A tryptophan ends the chain of our target, the epsilon subunit of bacterial F0F1 ATP synthase. It tips a long tail that, with a short acidic helix and a patch of strands, forms the site for a nanobody. All structures and outcomes here are computed; no affinity has been measured.

Target: MSHAKAANLHLTFSTPAGSVFDDRVEAVFCKALDGHMALYKGHAPLLSVLSKGLLRLMLPGKDEPVIYETHEGILSVRPHKVKIFSTHAVLFDEDTVTDPHPSTYVW

Starting nanobody: QVQLVESGGGLVQPGGSLRLSCVDSRSIIGFYFLNWYRQAPGKERELVAALRLSGRTYYADSVKGRFTISRDNAKNTVYLQMRDLKPEDTAVYYCNLFDPILREPSPWGQGTQVTVSS

A model of the two together, with the target as the first chain:
């Protein structure tokens, strides 16, 4: 019980189409107006513009992140709560991205 | 400006191990595809290992089973763990961050020399 509470940061993430994510996270990585941010429990209050880019969610007890590609939006941060609204979001498909150099890549 | 700093290279005997590190104080590595390249004298730079955002990895056939790429988001550091080193692994090793949104690689750093001599 106390371990789960200590790990808790809650993210609510929505678009005009509805709720995209609403659960506990260990961390939120996003791009704000001033650059990339990593948000953990205890982050000071912040209201900023979410920039177009990747939104990466580190989930409790999991090594694999959940990654969205987002448009612009609003980022609201409190010590135990992050709220994100973006005008559009999709799961990021890294297989659509070709790294420029070797023909020997198997992706 | 983005400036990658590779470290952890050195002189090692065949069969030995090294762990290379790569850090960039201005970038958050969790937003990038992560790559290790190497370049031996007189040869072209070749991809050795890659780590995608999903955690999926790639290794060149010559190093598969011996090298492991990883990252530590808390330390904002990329690693290449090299085991069972061979003379043909002698090269300058470079890390590189590839931005999958902008489709752009980072500038090259100076690299770190690995020398495997019997």
């Amino acid at each position: 019980m106390s371990h789960a509470k200590a790990a808790n940061l809650h993210l609510t993430f929505s678009t005009p189409a509805g709720s995209v994510f609403d659960d506990r996270v260990e961390a939120v990585f996003c791009k704000a107006l001033d650059g990339h941010m990593a948000l953990y429990k205890g982050h000071a209050p912040l209201l900023s513009v979410l920039s177009k880019g990747l939104l990466r969610l580190m989930l409790p007890g999991k090594d694999e992140p959940v990654i969205y590609e987002t448009h612009e939006g609003i980022l609201s941060v409190r010590p135990h709560k992050v709220k994100i609204f973006s005008t559009h979001a999709v799961l990021f498909d890294e297989d659509t991205v070709t790294d420029p150099h070797p023909s020997t890549y198997v992706w | 400006q983005v400036q990658l700093v590779e470290s952890g290279g050195g002189l090692v005997q065949p069969g030995g191990s090294l762990r290379l590190s790569c850090v960039d104080s201005r970038s958050i590595i969790g937003f990038y595809f992560l790559n290790w390249y190497r370049q031996a004298p007189g040869k072209e730079r070749e991809l050795v290992a890659a780590l995608r955002l999903s955690g999926r990895t790639y290794y060149a056939d010559s190093v598969k089973g011996r090298f492991t790429i990883s990252r530590d988001n808390a330390k904002n550091t990329v690693y290449l763990q090299m085991r069972d080193l061979k003379p043909e692994d002698t090269a300058v090793y470079y890390c590189n961050l590839f931005d999958p949104i902008l489709r752009e690689p980072s500038p090259w750093g100076q690299g770190t020399q690995v020398t495997v001599s019997s």

Numbering runs sequentially along each chain, without an antibody scheme. Every step mutates the nanobody and is compared with the working design, the best so far, which begins as the starting sequence.

## Step 1: G30N and F98G

Tighter or looser predicted binding after G30N and F98G? Looser, so both are dropped. G30 in CDR1 only grazes target R56, while F98 in CDR3 rests on target P100. The variant has no reliable pose. Glycine removes a ring and adds flexibility, which may hurt, but the two mutations cannot be separated.

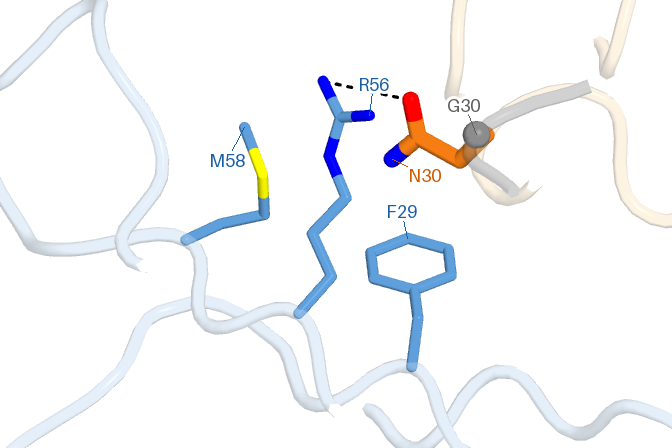
G30N near target F29, R56 and M58, with the old side chain gray, the new one orange and target residues blue. In every panel, a dashed line is a polar contact in that particular model; the discussion ignores those that don't recur across predictions.

## Step 2: N35T and L53R

Do N35T and L53R strengthen or weaken the modelled complex? They weaken it greatly and are discarded. N35 in CDR1 hardly reaches target Y105, but L53 in CDR2 lies against target I67 and F92, its backbone hydrogen-bonding to target E94. No dependable pose emerges. Arginine's charge probably suits that oily patch poorly.

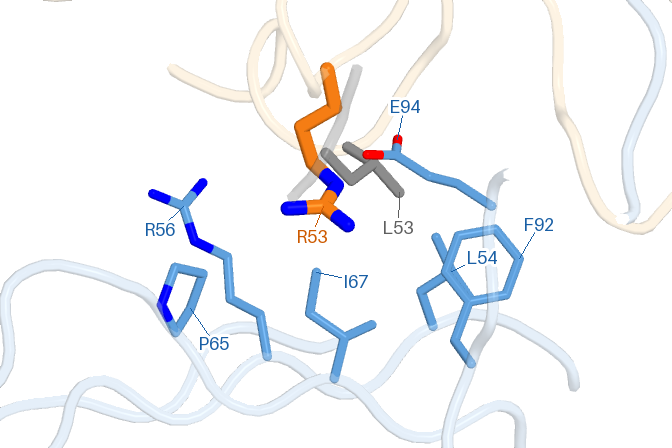
L53R among target L54, R56, I67, F92 and E94.

## Step 3: F33L and S54T

Is the F33L/S54T variant expected to bind worse? Yes, worse, and the working design stands. F33 in CDR1 leans on target E94 and V97, and S54 in CDR2 hydrogen-bonds to that glutamate through both backbone and side chain. The variant's placement is uncertain, though a lost ring or a crowding methyl group could disturb this spot.

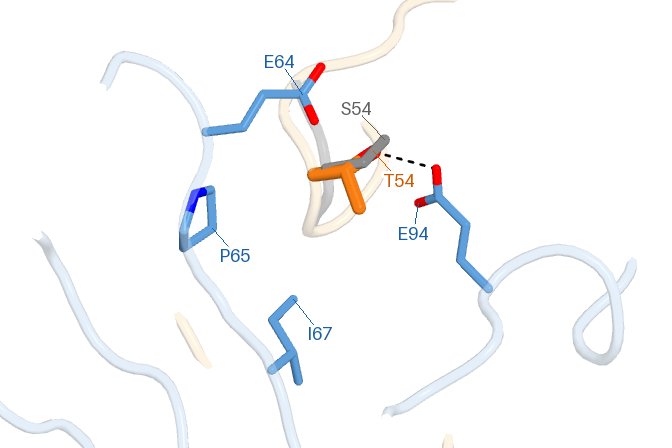
S54T beside target E64, P65, I67 and E94.

## Step 4: I28V and F98W

With I28V and F98W, is predicted binding tighter or looser? Looser, so neither stays. In CDR1, the shorter V28 keeps target F29 and H36 but loses M37. W98 extends from target P100 to V97 and D99, yet the nanobody's A50 and Y58 let go of target W107. A bigger ring may gain contact locally while unsettling the tail.

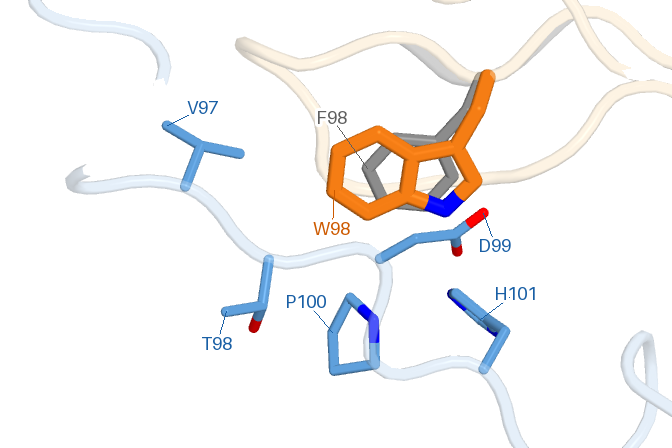
F98W along target V97 through H101.

## Step 5: Y32N and P100N

Do Y32N and P100N strengthen or weaken the computed complex? They weaken it sharply and are set aside. Y32 in CDR1 just brushes target H36, while the nanobody's P100 in CDR3 nestles against target F92 and V97. The model cannot place the variant convincingly. Asparagine plausibly lacks the rigidity and nonpolar surface that proline supplies.

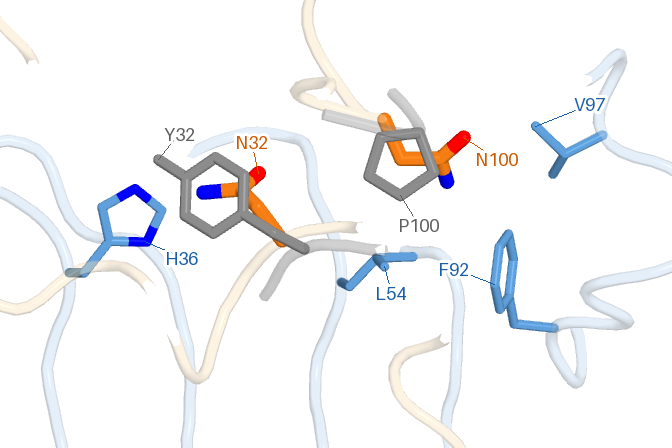
P100N and Y32N with target H36, L54, F92 and V97.

## Step 6: L53S and S54A

Is the L53S/S54A variant predicted to bind worse? Yes, far worse, and it goes no further. Serine strips away the bulk that L53 sets against target I67 and F92, and alanine lacks the hydroxyl that S54 offers target E94. No trustworthy pose remains, and either loss could be responsible.

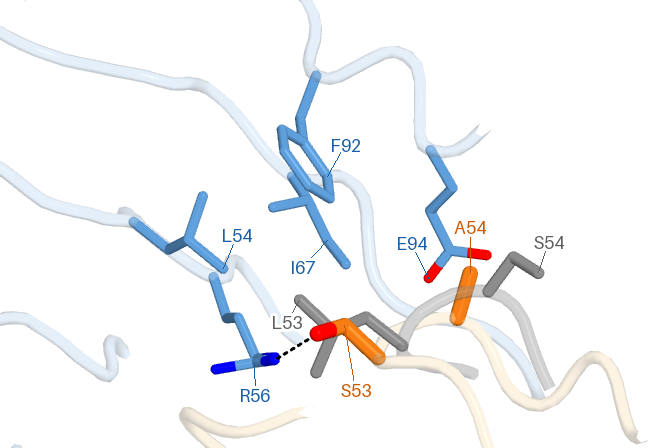
L53S and S54A facing target L54, R56, I67, F92 and E94.

## Step 7: F33I and R103K

Should we expect tighter or looser binding after F33I and R103K? Much looser, so the working design is unchanged. Both F33 and CDR3's R103 touch target V97, and F33 also meets target E94. The variant finds no clear pose. Lysine preserves the charge, while branched isoleucine may be a poor substitute for a flat ring.

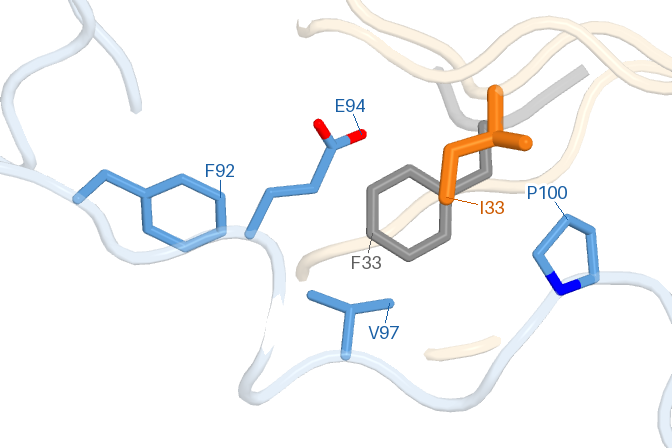
F33I near target F92, E94, V97 and P100.

## Step 8: F33R, R56K and R103M

Do F33R, R56K and R103M strengthen or weaken the predicted complex? They weaken it, and all are dropped. F33 and R103 flank target V97, while the nanobody's R56 in CDR2 forms a salt bridge with target D95. Arginine at 33 could in principle pair with target E94, but there is no reliable pose to support that idea.

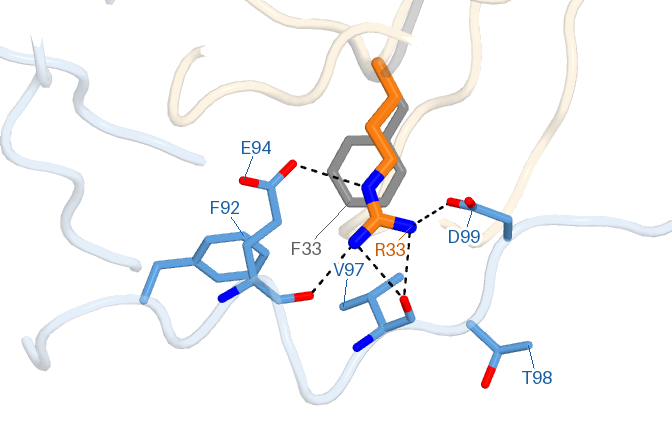
F33R beside target F92, E94, V97, T98 and D99.

## Step 9: F33L, R56N and P100V

Is the F33L/R56N/P100V variant expected to bind worse? Yes, much worse, so it is discarded. It gives up the ring on target E94 and V97, the charge paired with target D95, and the proline against target F92. Its pose is unresolved. Every replacement of F33 so far accompanies a decline, though never as the only mutation.

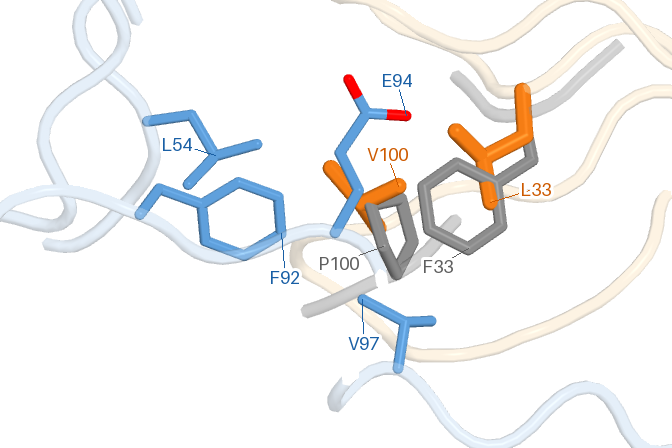
P100V and F33L with target L54, F92, E94 and V97.

## Step 10: G30D and I101F

Tighter or looser modelled binding after G30D and I101F? Tighter, and both enter the working design. D30 now lies against target F29 and makes a backbone hydrogen bond to target R56. In CDR3, F101 keeps isoleucine's contacts with target L54 and E69 and adds target K52 and G53. The nanobody's F31 trades target L54 for M37.

A broad ring probably fits well over the surface that a glycine leaves open, and aspartate complements a nearby arginine. Either could explain the gain.

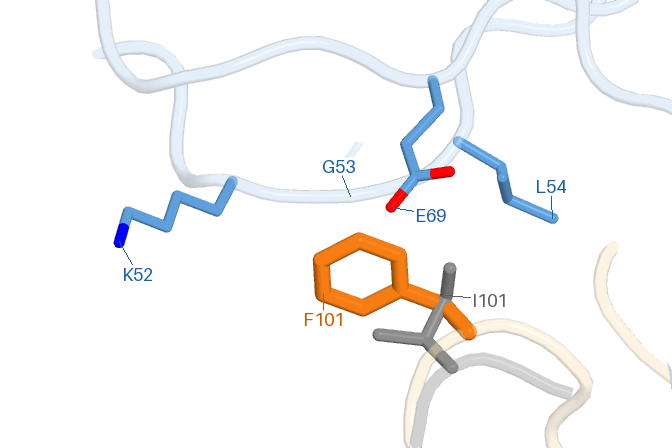
I101F against target K52, G53, L54 and E69.

## Step 11: L53R, S54R and R103T

Do L53R, S54R and R103T strengthen or weaken the modelled complex? They weaken it severely, and none is kept. L53 covers target I67, both it and S54 hydrogen-bond to target E94, and R103 touches target V97. No convincing pose is found. Despite the nearby acids, two long arginines may simply not fit here.

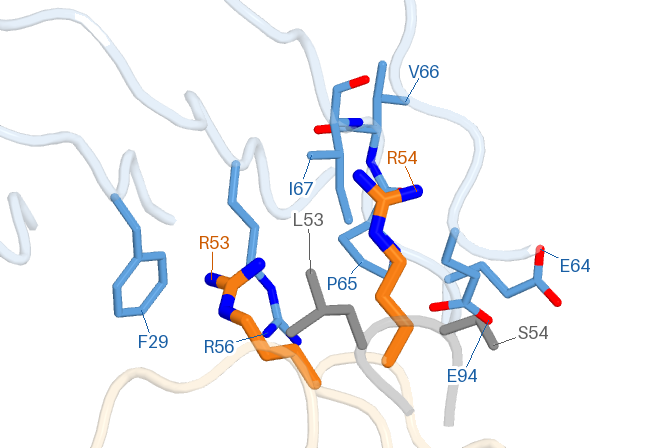
L53R and S54R, with the variant laid onto the earlier design's pose, near target R56, E64, I67 and E94.

## Step 12: F98I and E104K

Is the F98I/E104K variant predicted to bind worse? No, far better, and it becomes the working design. I98 merely skims target V97, where phenylalanine rested on target D99 and P100. Position 104 in CDR3 has no lasting target contact before or after. Elsewhere, the nanobody's L53 gains target R56, its P100 gains target L54, and R103 hydrogen-bonds to target T96, while I28 loses its packing.

The mutated residues' own contacts do not explain so large a gain. Isoleucine may let CDR3 settle in a way that glycine and tryptophan do not, or the charge reversal may suit this acidic region.

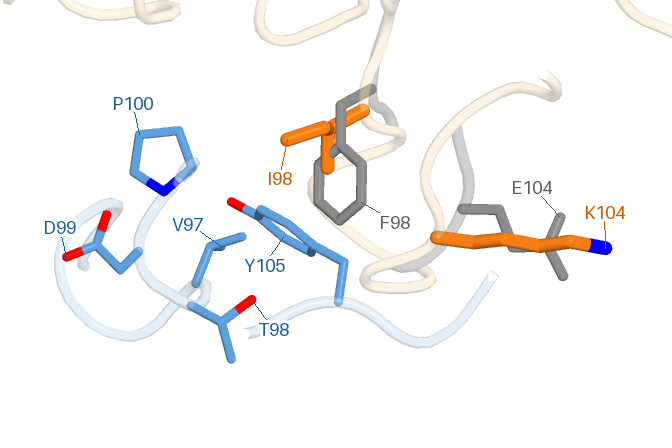
F98I and E104K near target V97, T98, D99, P100 and Y105.

## Step 13: Y32T, R52Y and S106I

Is binding computed to be tighter or looser after Y32T, R52Y and S106I? Far looser, so all are dropped. T32 loses the contact that tyrosine now has with target H36. In CDR2, Y52 still touches target E94 but lacks arginine's complementary charge. Position 106 in CDR3 stays clear of the target, leaving the first two mutations as the likelier causes.

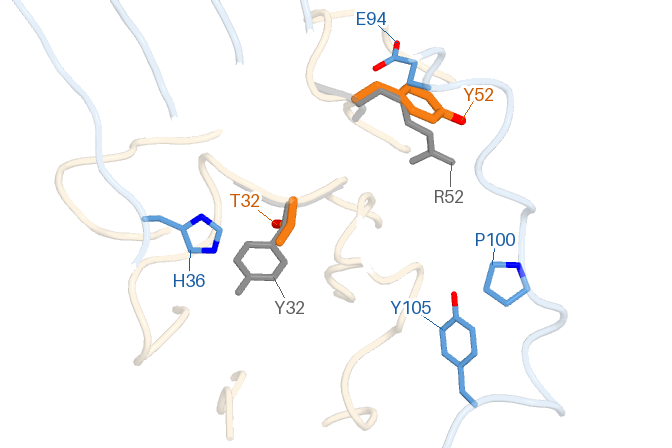
R52Y and Y32T with target H36, E94, P100 and Y105.

## Step 14: I29L and R103K

Do I29L and R103K strengthen or weaken the predicted complex? They weaken it greatly and are not carried forward. Position 29 in CDR1 has no stable target contact either way. K103 keeps target V97 but loses arginine's hydrogen bonds to target T96, and L53 swaps packing on target R56 for a backbone hydrogen bond. The lost bonds may matter, but so may a reshaping of CDR1 by leucine.

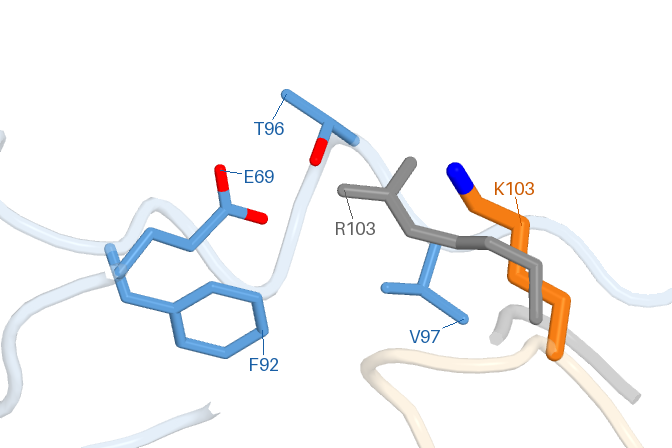
R103K beside target E69, F92, T96 and V97.

## Step 15: R52N, S54D and S106T

Is the R52N/S54D/S106T variant expected to bind worse? Yes, worse, and the working design holds. The nanobody adopts a different pose: N52 meets target W107 instead of E94, D54 loses serine's hydrogen bonds to target E94, and T106 lightly touches target D95 through V97. Removing a positive charge and adding a negative one probably disfavors the original seat by that glutamate.

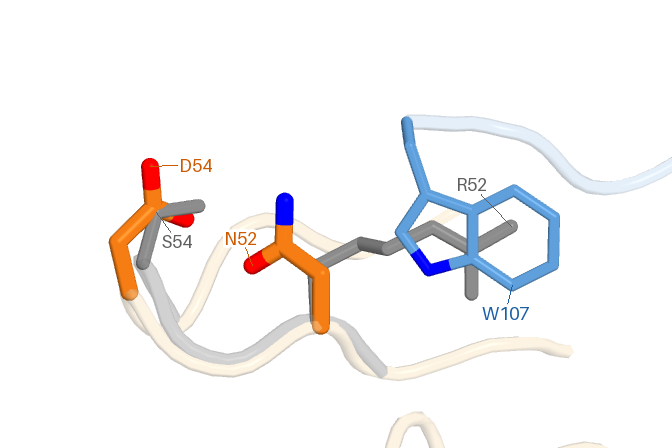
R52N and S54D near target W107, with the old binder laid onto the new pose.

## Step 16: R52K and P100T

Tighter or looser predicted binding after R52K and P100T? Much looser, so both are discarded. The nanobody's R52 rests on target E94 and its P100 on target L54, and the variant has no dependable pose. Keeping the charge at 52 does not suffice here; arginine's shape, proline's stiffness or both may be needed.

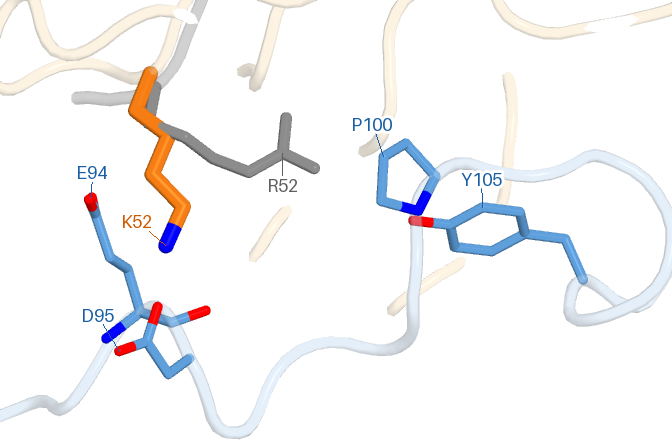
R52K, with the variant laid onto the earlier design's pose, near target E94, D95, P100 and Y105.

## Step 17: I28D, L34N and R103K

Do I28D, L34N and R103K strengthen or weaken the computed complex? They strengthen it, and all join the working design. D28 hydrogen-bonds to target H36, which isoleucine was only grazing. Position 34 in CDR1 remains out of contact, and K103 again keeps target V97 while losing T96. In the framework, Y37 gains target T104, and R45 and L47 pair backbone to backbone with target Y105. D30 loses a salt bridge to target R56, and L53 its packing there.

The new bond and the strand-like grip on the tail plausibly outweigh these losses. Since R103K also appears here, the bonds to target T96 look dispensable in this setting.

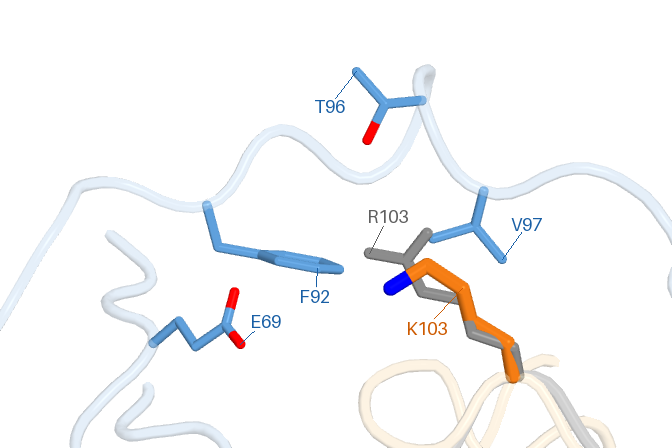
R103K among target E69, F92, T96 and V97.

## Step 18: F31S and L53V

Is the F31S/L53V variant predicted to bind worse? Yes, far worse, and neither mutation is kept. In CDR1, S31 retains target H36 and hydrogen-bonds to target R56, but loses target F29 and M37. V53 touches target R56 instead of I67 and loses the backbone bond to target E94. The pose shifts, pulling Y37 off target D99 and H101. The nanobody's D30 and R52 gain salt bridges, which apparently cannot make up for the lost packing.

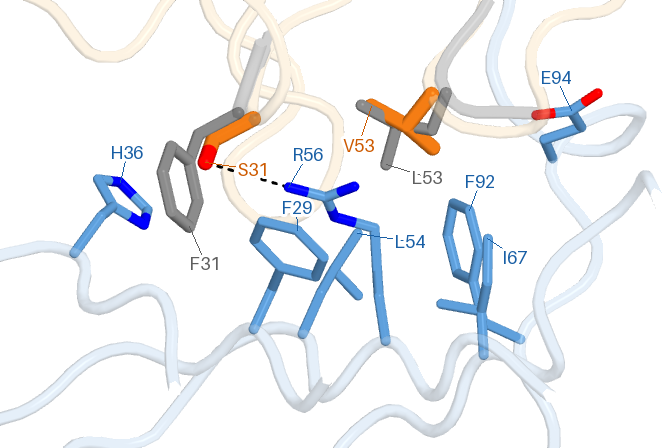
F31S and L53V with target F29, H36, L54, R56, I67, F92 and E94.

## What the predictions favor

The best design comes from step 17 and carries I28D, G30D, L34N, F98I, I101F, R103K and E104K. It is predicted to bind far better than the start, with a confidently modelled interface.

Final nanobody: QVQLVESGGGLVQPGGSLRLSCVDSRSDIDFYFNNWYRQAPGKERELVAALRLSGRTYYADSVKGRFTISRDNAKNTVYLQMRDLKPEDTAVYYCNLIDPFLKKPSPWGQGTQVTVSS

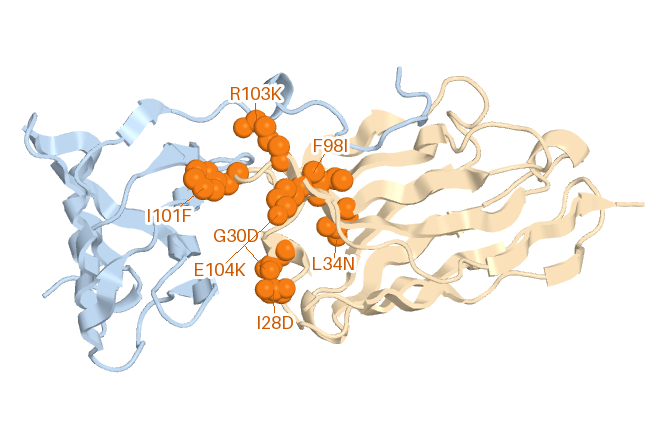
The whole final complex, with the target pale blue, the binder pale orange and side chains that differ from the start as orange spheres.

Because mutations always come in groups, each preference is an inference. On the target's strands, the predictions favor nonpolar cover: the nanobody's F31 on F29, H36 and M37, its L53 on I67, its P100 on L54 and F92, and its F101 across K52 to L54. Aspartates at nanobody positions 28 and 30 suit the neighboring target H36 and R56.

At the acidic helix, they favor the nanobody's F33 and R52 against target E94, a small hydroxyl at 54 to bond with it, and arginine at 56 to pair with target D95 and E64. Along the tail, they favor framework backbone pairing with target Y105 and packing around target W107. CDR3 fares best with isoleucine at 98 and lysine at 104, while 103 can hold arginine or lysine depending on context.

The predictions argue against shrinking the nanobody's F31, charging or shortening its L53, and replacing its F33, R52, S54 or P100, even with similar residues. They also give no support to trading well-fitted packing for extra salt bridges.